The target was an XRE-family helix-turn-helix DNA-binding transcriptional regulator from Microbacterium, possibly just one domain of it: MWSRLEAQQFGARVRQLRTQSDLTQEQLAQLVGLTQNHVQLLEAGRNSSKADGPASNPRMTTVYRIADAFGLTPHDLLPAGSATPEE

The starting binder was a nanobody: QVQLVESGGGLVQAGGTLKLSCAASGSISTLAAMAWYRQAPGKQRELVASIFNRGGTIYADSVKGRFTISKDNAENTLYLRMNSLKPEDTAVYYCKALFLEGGPLVDYWGQGTQVTVSS

Modelled complex:
Amino acid sequence: MWSRLEAQQFGARVRQLRTQSDLTQEQLAQLVGLTQNHVQLLEAGRNSSKADGPASNPRMTTVYRIADAFGLTPHDLLPAGSATPEE
Amino acid sequence: QVQLVESGGGLVQAGGTLKLSCAASGSISTLAAMAWYRQAPGKQRELVASIFNRGGTIYADSVKGRFTISKDNAENTLYLRMNSLKPEDTAVYYCKALFLEGGPLVDYWGQGTQVTVSS
Repeated sequence: MWSRLEAQQFGARVRQLRTQSDLTQEQLAQLVGLTQNHVQLLEAGRNSSKADGPASNPRMTTVYRIADAFGLTPHDLLPAGSATPEE
Repeated sequence: QVQLVESGGGLVQAGGTLKLSCAASGSISTLAAMAWYRQAPGKQRELVASIFNRGGTIYADSVKGRFTISKDNAENTLYLRMNSLKPEDTAVYYCKALFLEGGPLVDYWGQGTQVTVSS
């Protein structure tokens, strides 16, 4: 199940990939073809700046775009258990 | 275990050209990115340029248009061609590789190669 926890774990994984590459959010956005604000929200696990908004729910095209830039697969970025049912 | 070996450093006159190489050996894990860093005396190590597995590149503003990062995937070798060198480019240059090793992202660093640009 994709929830706030999965959104936060995915965001942390993206942040790890960026920071270990010593990229700013703008530089990662340029590399993967997103906006800086989009990267910021993904890393925070948020869908928008709206206070009542749900957690981020990245499109598979976004996940593929990020993974592909690094020669990784979506599996390498997605939270553990993404291929198996949660609880 | 990955080993990174830099070469190609040396003394060069301002305006000159050098080509650095970094040979990677050991691991067959997924290589996500490689990069060049530099550390001048009394300064913190800084990113010079990165190249990502699918060919994307990022450069520090101070080197854009003068330096070119490239990678030979068949030889697992990273290059940095440095043109129009300036005295402020004087530093120890380090190669870094970022690997995905089963789940963790792991950094490997070379020993560094000295570049000295005389005025």

The site combined hydrophobic target residues (Leu17, Leu23, Leu31, Phe70, Leu72) with polar and charged ones (Arg13, Gln20, Asp22, Asp68, Asp76). The binder's CDR2 lay against target Leu23, Leu31 and Phe70, while its CDR3 followed the target helix from Arg13 to Gln20. Binder Tyr37 and Lys96 held target Asp22.

Structures and outcomes were computed rather than measured, with each swap judged by how the modelled interface scored.

## Step 1: CDR2 and CDR3

Gly56Arg + Leu98Val + Leu105Phe + Asp107Gln ranked level with the starting design, which remained the current lead. Binder Arg56 and Gln107 gained hydrogen bonds to the target's Leu31 backbone and Gln20, respectively, and Val98 still touched Gln20. Binder Phe105 reached target Leu72 but lost its backbone bond to Gln20, so gains and losses may have cancelled.

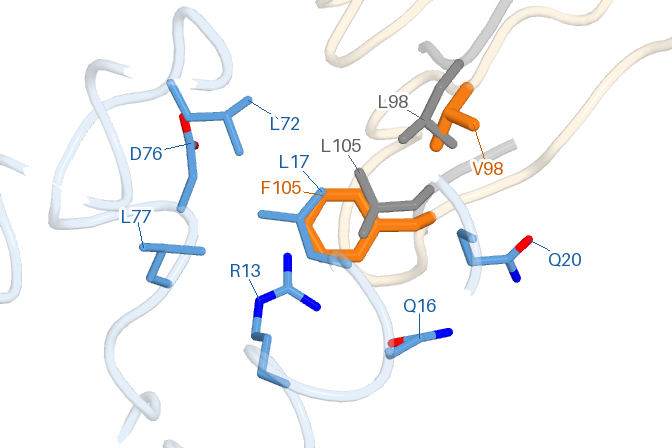
Leu105Phe and Leu98Val near target Arg13, Leu17 and Gln20, with old side chains gray, new ones orange and target residues blue. Throughout, dashed lines are the polar contacts of just the one model drawn; the text counts only contacts that most of the models share.

## Step 2: Position 105

Leu105Val was predicted to weaken binding greatly. Leucine had rested against target Arg13, Gln16 and Leu17. Valine kept the latter two and leaned on Gln20 but no longer reached Arg13, suggesting that it was too short. Binder Asn53 also slipped off target Phe70.

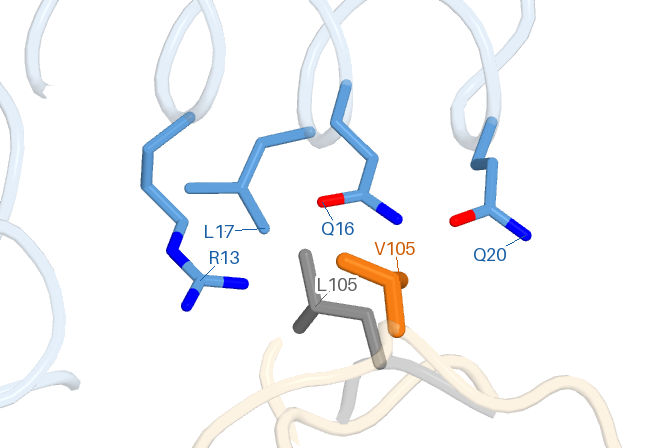
Leu105Val beside target Arg13, Gln16, Leu17 and Gln20.

## Step 3: Position 107

Asp107Ser was predicted to be tolerated, but brought no gain and was not kept. Both side chains only grazed target Gln20, so the negative charge appeared dispensable.

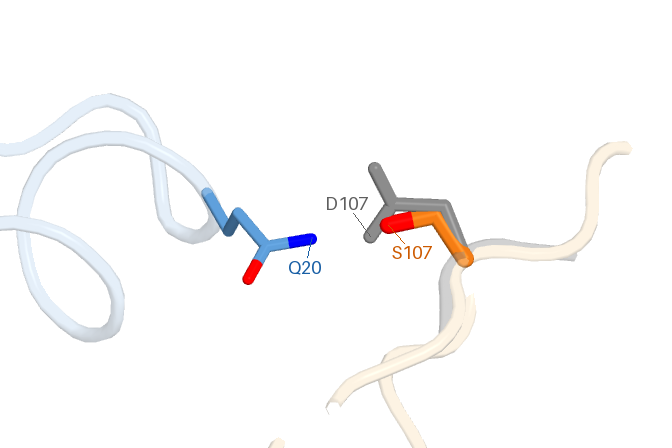
Asp107Ser beside target Gln20.

## Step 4: Positions 58 and 98

Ile58Gly + Leu98Phe ranked far worse, and the binder could not be placed reliably. Glycine removed the side chain that had covered target Leu23 and Gln27, while phenylalanine added bulk where leucine had met Gln20. Lost packing or crowding could have been responsible.

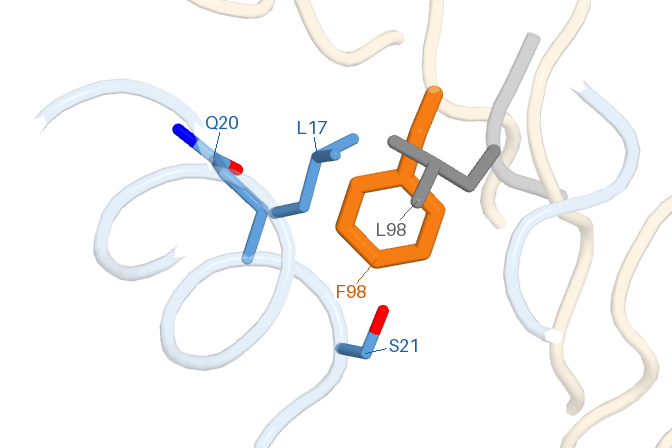
Leu98Phe with target Leu17, Gln20 and Ser21.

## Step 5: Positions 32 and 103

Ala32Leu + Gly103Arg was superior by the score and became the current lead. Binder Leu32 extended alanine's hydrophobic contact with target Phe70 to Leu72. Binder Arg103 kept the backbone bond to target Arg13, lay against that residue, and hydrogen-bonded to the backbone of target His75 and Leu78. The added contacts apparently outweighed the cost of bringing two positive charges together.

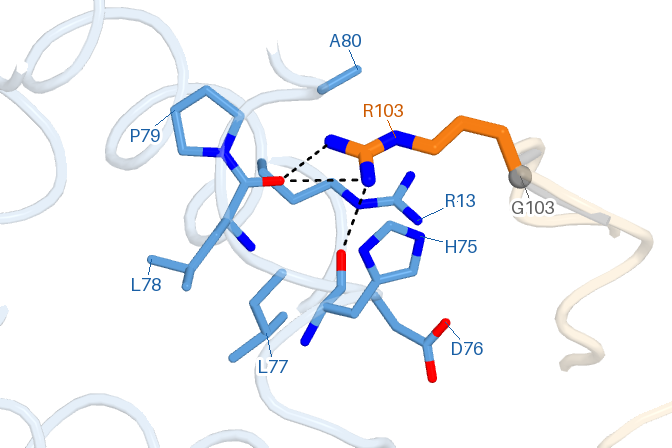
Gly103Arg among target Arg13, His75 and Leu78.

## Step 6: Positions 57 and 106

Thr57Phe + Val106Ser ranked worse than the new lead. Binder position 57 had no lasting target contact before or after, and serine lost only valine's faint touch on target Gln20. The contacts did not explain the decline.

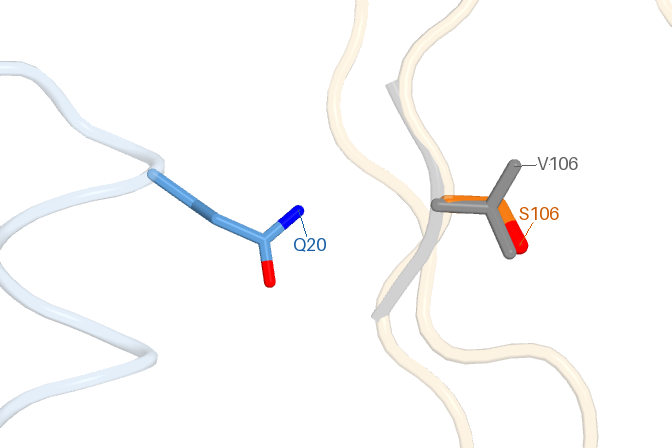
Val106Ser near target Gln20.

## Step 7: Positions 58 and 103

Ile58Trp + Arg103Glu was predicted to be severely damaging and gave no dependable model of the complex. Tryptophan may have been too large for isoleucine's place against target Leu23 and Gln27. Glutamate, unlike arginine, could not donate hydrogen bonds to the target backbone, but neither effect was isolated.

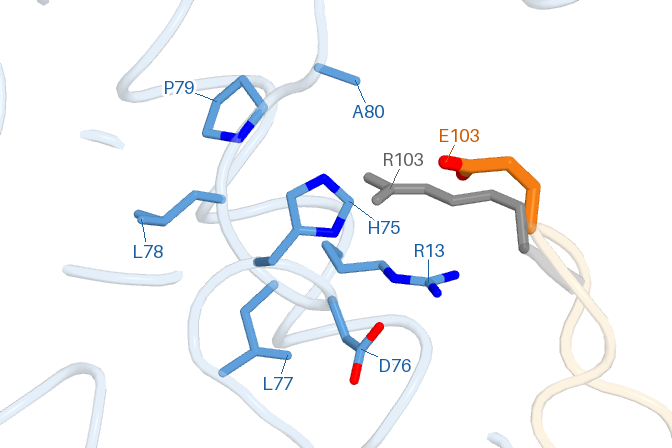
Arg103Glu with target Arg13, His75, Asp76 and Leu78.

## Step 8: Positions 53 and 103

Asn53Gln + Arg103Gly left the ranking about the same, and the lead stood. Glutamine preserved asparagine's contacts with target Phe70 and Gly71. Glycine gave up arginine's side-chain contacts but retained the backbone bond to target Arg13, suggesting that the arginine was not essential.

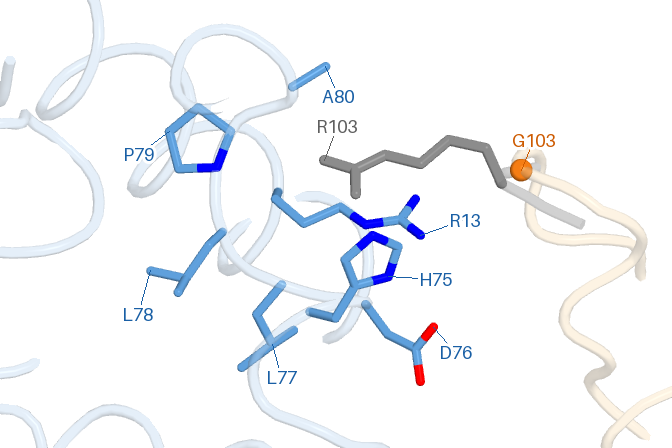
Arg103Gly near target Arg13, His75 and Leu78.

## Step 9: Position 107

Asp107Gln was equivalent by the score and was not adopted. In this lead, aspartate hydrogen-bonded to target Gln20. Glutamine bonded to that residue's backbone instead, while binder Leu105 lost its own bond to Gln20, in what looked like an even exchange.

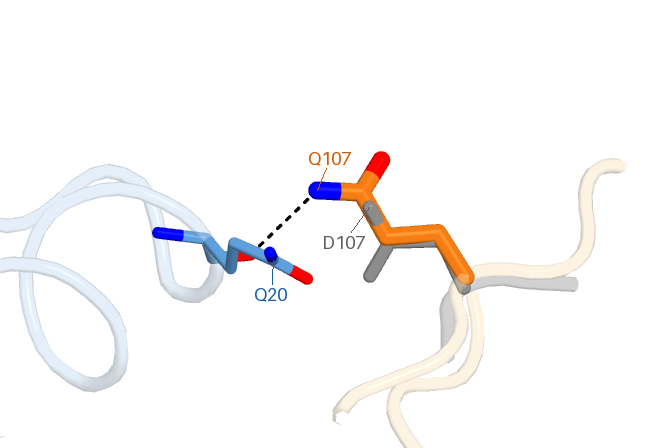
Asp107Gln beside target Gln20.

## Step 10: Position 32

The reversal Leu32Ala was predicted to be tolerated, though the lead retained leucine. Alanine still touched target Phe70 but fell short of Leu72. Together with step 8, this suggested that neither swap from step 5 accounted for the gain alone.

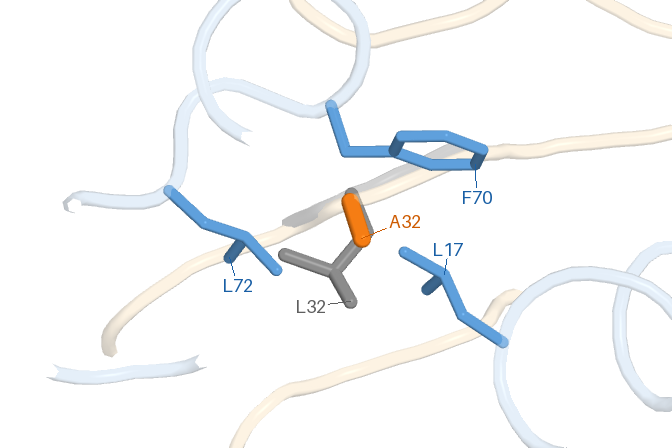
Leu32Ala facing target Leu17, Phe70 and Leu72.

## Step 11: CDR1 and CDR2

Thr30Gln + Leu32Trp + Phe52Tyr + Asn53Ile was far inferior by the score. Binder Trp32 added contact with target Leu17 and a bond to the Phe70 backbone. Binder Tyr52 gained a hydrogen bond to target Ser21 but lost Leu23. Binder Ile53 left target Phe70 and Gly71, and Gln30 found no steady partner. The larger rings may have disturbed the fit, although the four swaps could not be separated.

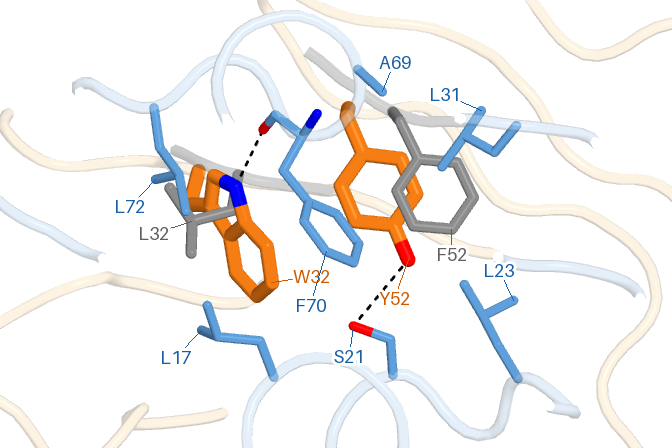
Phe52Tyr and Leu32Trp among target Leu17, Ser21, Leu23 and Phe70.

## Step 12: Position 105

Leu105Ile ranked alongside the current lead without replacing it. Isoleucine kept leucine's contacts, including target Arg13, and added packing against Gln20. Since isoleucine branches just as valine does, valine's problem was more likely reach than branching.

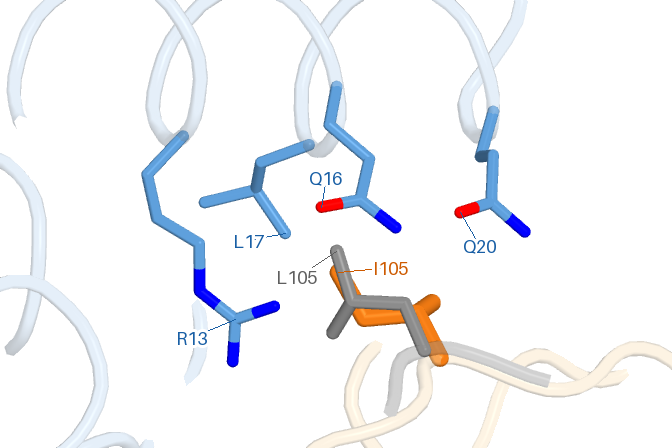
Leu105Ile against target Arg13, Gln16, Leu17 and Gln20.

## Step 13: CDR2 and position 106

Ser50Arg + Phe52Lys + Ile58Thr + Val106Asn ranked far worse, leaving the binding arrangement uncertain. Binder Phe52 and Ile58 had together covered target Leu23, Leu31 and Phe70, whereas Ser50 and Val106 had been marginal. Charged and polar replacements probably suited that hydrophobic patch poorly.

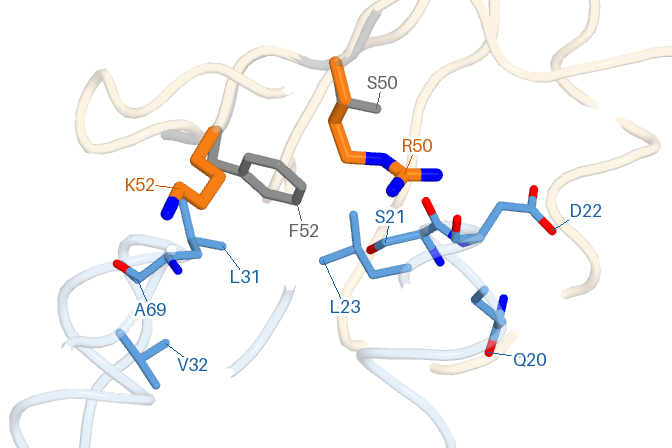
Phe52Lys and Ser50Arg, overlaid on the earlier design's pose, near target Ser21, Leu23 and Leu31.

## Step 14: Positions 52 and 96

Phe52Val + Lys96Asn was predicted to weaken binding sharply, again with no reliable placement. Valine offered the hydrophobic patch much less surface than the ring had. Neutral asparagine could not reproduce the salt bridge to target Asp22 made by lysine, which had also bonded to the Gln20 backbone. Either loss might have been enough.

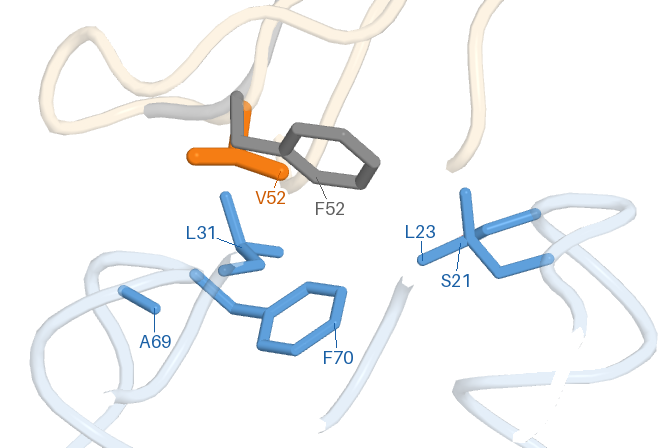
Phe52Val, overlaid on the earlier design's pose, near target Leu23, Leu31 and Phe70.

## Step 15: Position 105

Leu105Phe was predicted to strengthen binding and joined Leu32 and Arg103 in the current lead. Like leucine, phenylalanine lay against target Arg13, Gln16 and Leu17, with a backbone bond to Gln20. The broader ring plausibly covered the same surface more fully. In step 1, the accompanying swaps or the different background may have hidden this benefit.

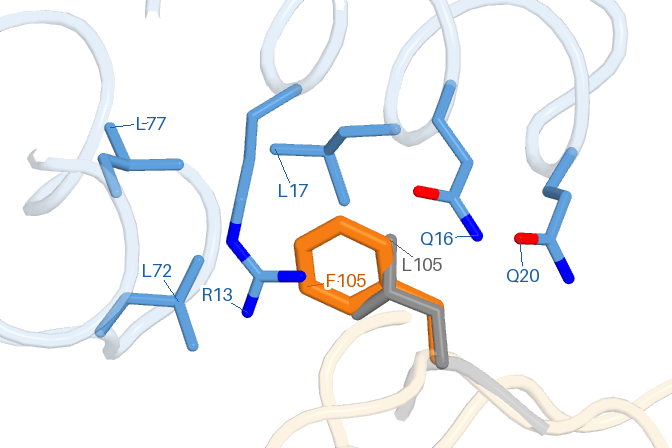
Leu105Phe against target Arg13, Gln16, Leu17 and Gln20.

## Step 16: All three CDRs

Thr30Arg + Ala33Leu + Arg54Gly + Asp107Gln ranked better, and all four swaps were carried forward. Three binder positions with little or no contact became engaged: Arg30 formed a salt bridge with target Asp76, Leu33 met target Ser21, and Gln107 bonded to the side chain and backbone of target Gln20. Binder Gly54 gave up arginine's packing against target Asp68 and Ala69 but kept the backbone bond to Ala69, while binder Phe105 lost its bond to Gln20. No single swap could be credited.

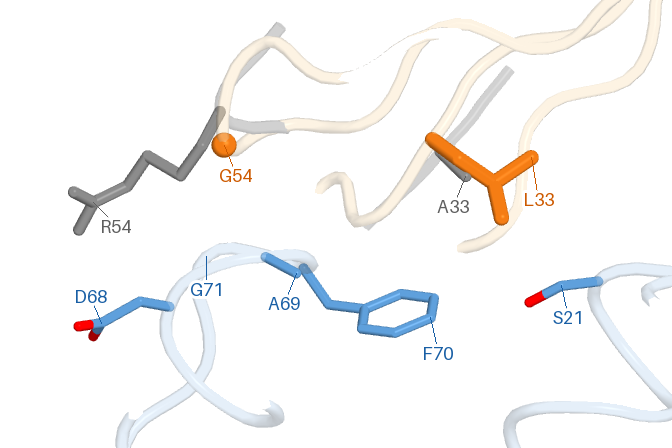
Arg54Gly and Ala33Leu with target Ser21, Asp68 and Ala69.

## Step 17: Positions 98 and 100

Leu98Phe + Leu100Tyr was predicted to be highly damaging. The rings kept the leucines' target partners (Gln20, Leu72 and Asp76), and tyrosine added a hydrogen bond to Asp76. However, binder Arg103 and Gln107 each lost contacts, suggesting that the extra bulk displaced CDR3.

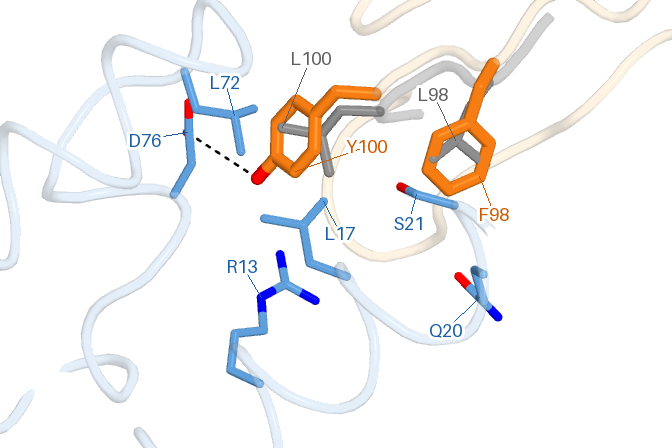
Leu100Tyr and Leu98Phe near target Gln20, Leu72 and Asp76.

## Step 18: Positions 52 and 59

Phe52Lys + Tyr59Lys ranked far worse than the current lead. Binder Lys52 touched target Leu31 and Ala69 but abandoned Leu23 and Phe70, and binder Gly54 lost its backbone bond. Position 59 had no steady target contact in either form, making loss of the Phe52 ring the likelier cause.

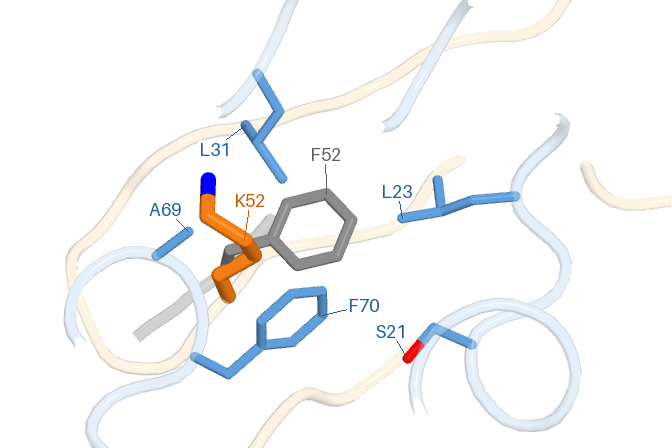
Phe52Lys among target Leu23, Leu31, Ala69 and Phe70.

## Step 19: Position 32

Leu32Phe was markedly inferior by the score. The ring added target Leu17 to leucine's partners, Phe70 and Leu72, but binder Asn53, Leu100 and Gln107 each lost a contact. As may have happened with tryptophan, an aromatic group here seemed to crowd out other interactions.

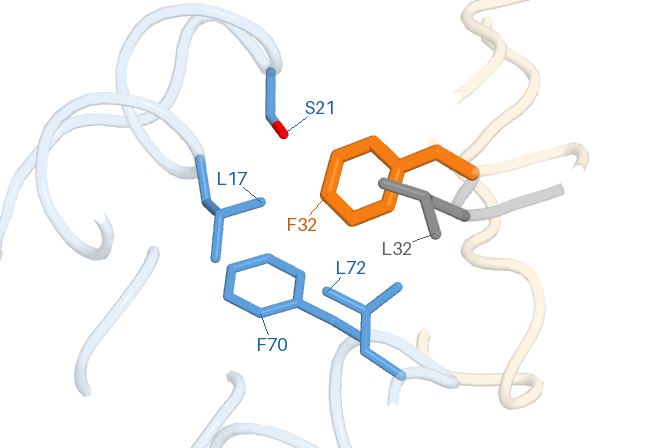
Leu32Phe facing target Leu17, Phe70 and Leu72.

## The resulting design and the target's preferences

The best design came from step 16 and ranked far better than the start, with a confidently predicted interface. It carried Thr30Arg + Ala32Leu + Ala33Leu + Arg54Gly + Gly103Arg + Leu105Phe + Asp107Gln.

Its sequence was: QVQLVESGGGLVQAGGTLKLSCAASGSISRLLLMAWYRQAPGKQRELVASIFNGGGTIYADSVKGRFTISKDNAENTLYLRMNSLKPEDTAVYYCKALFLEGRPFVQYWGQGTQVTVSS

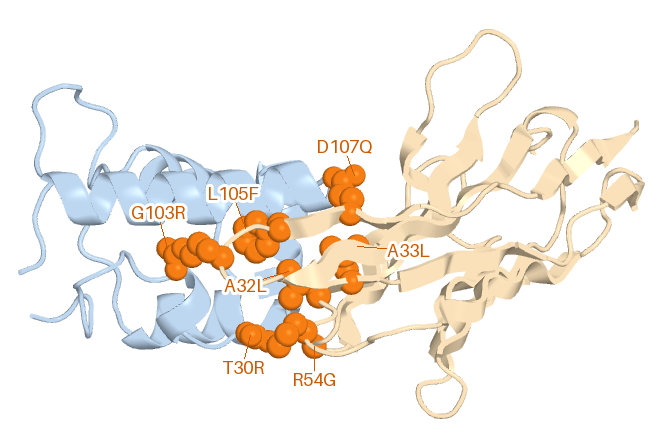
The final complex, with the target pale blue, the binder pale orange and side chains that differ from the start as orange spheres.

The predictions favored hydrophobic cover in two places: binder Phe52 and Ile58 over the target's Leu23, Leu31 and Phe70 patch, and a large side chain at binder position 105 along target Arg13 to Leu17. There, phenylalanine ranked above leucine, isoleucine matched leucine, and valine fell far below. Modest aliphatic side chains suited binder positions 32, 98 and 100.

The favored design also kept binder Tyr37 and Lys96 on target Asp22, and paired binder Arg30 with target Asp76 and binder Gln107 with target Gln20, though none showed a benefit in isolation. Binder positions 54 and 103 could make their backbone bonds even as glycine.

The predictions argued against an aromatic ring at binder position 32 and a short side chain at 105. On the weaker evidence of combined swaps, they also disfavored replacing Phe52, Ile58 or Lys96, putting rings at 98 and 100, and placing an acid at 103.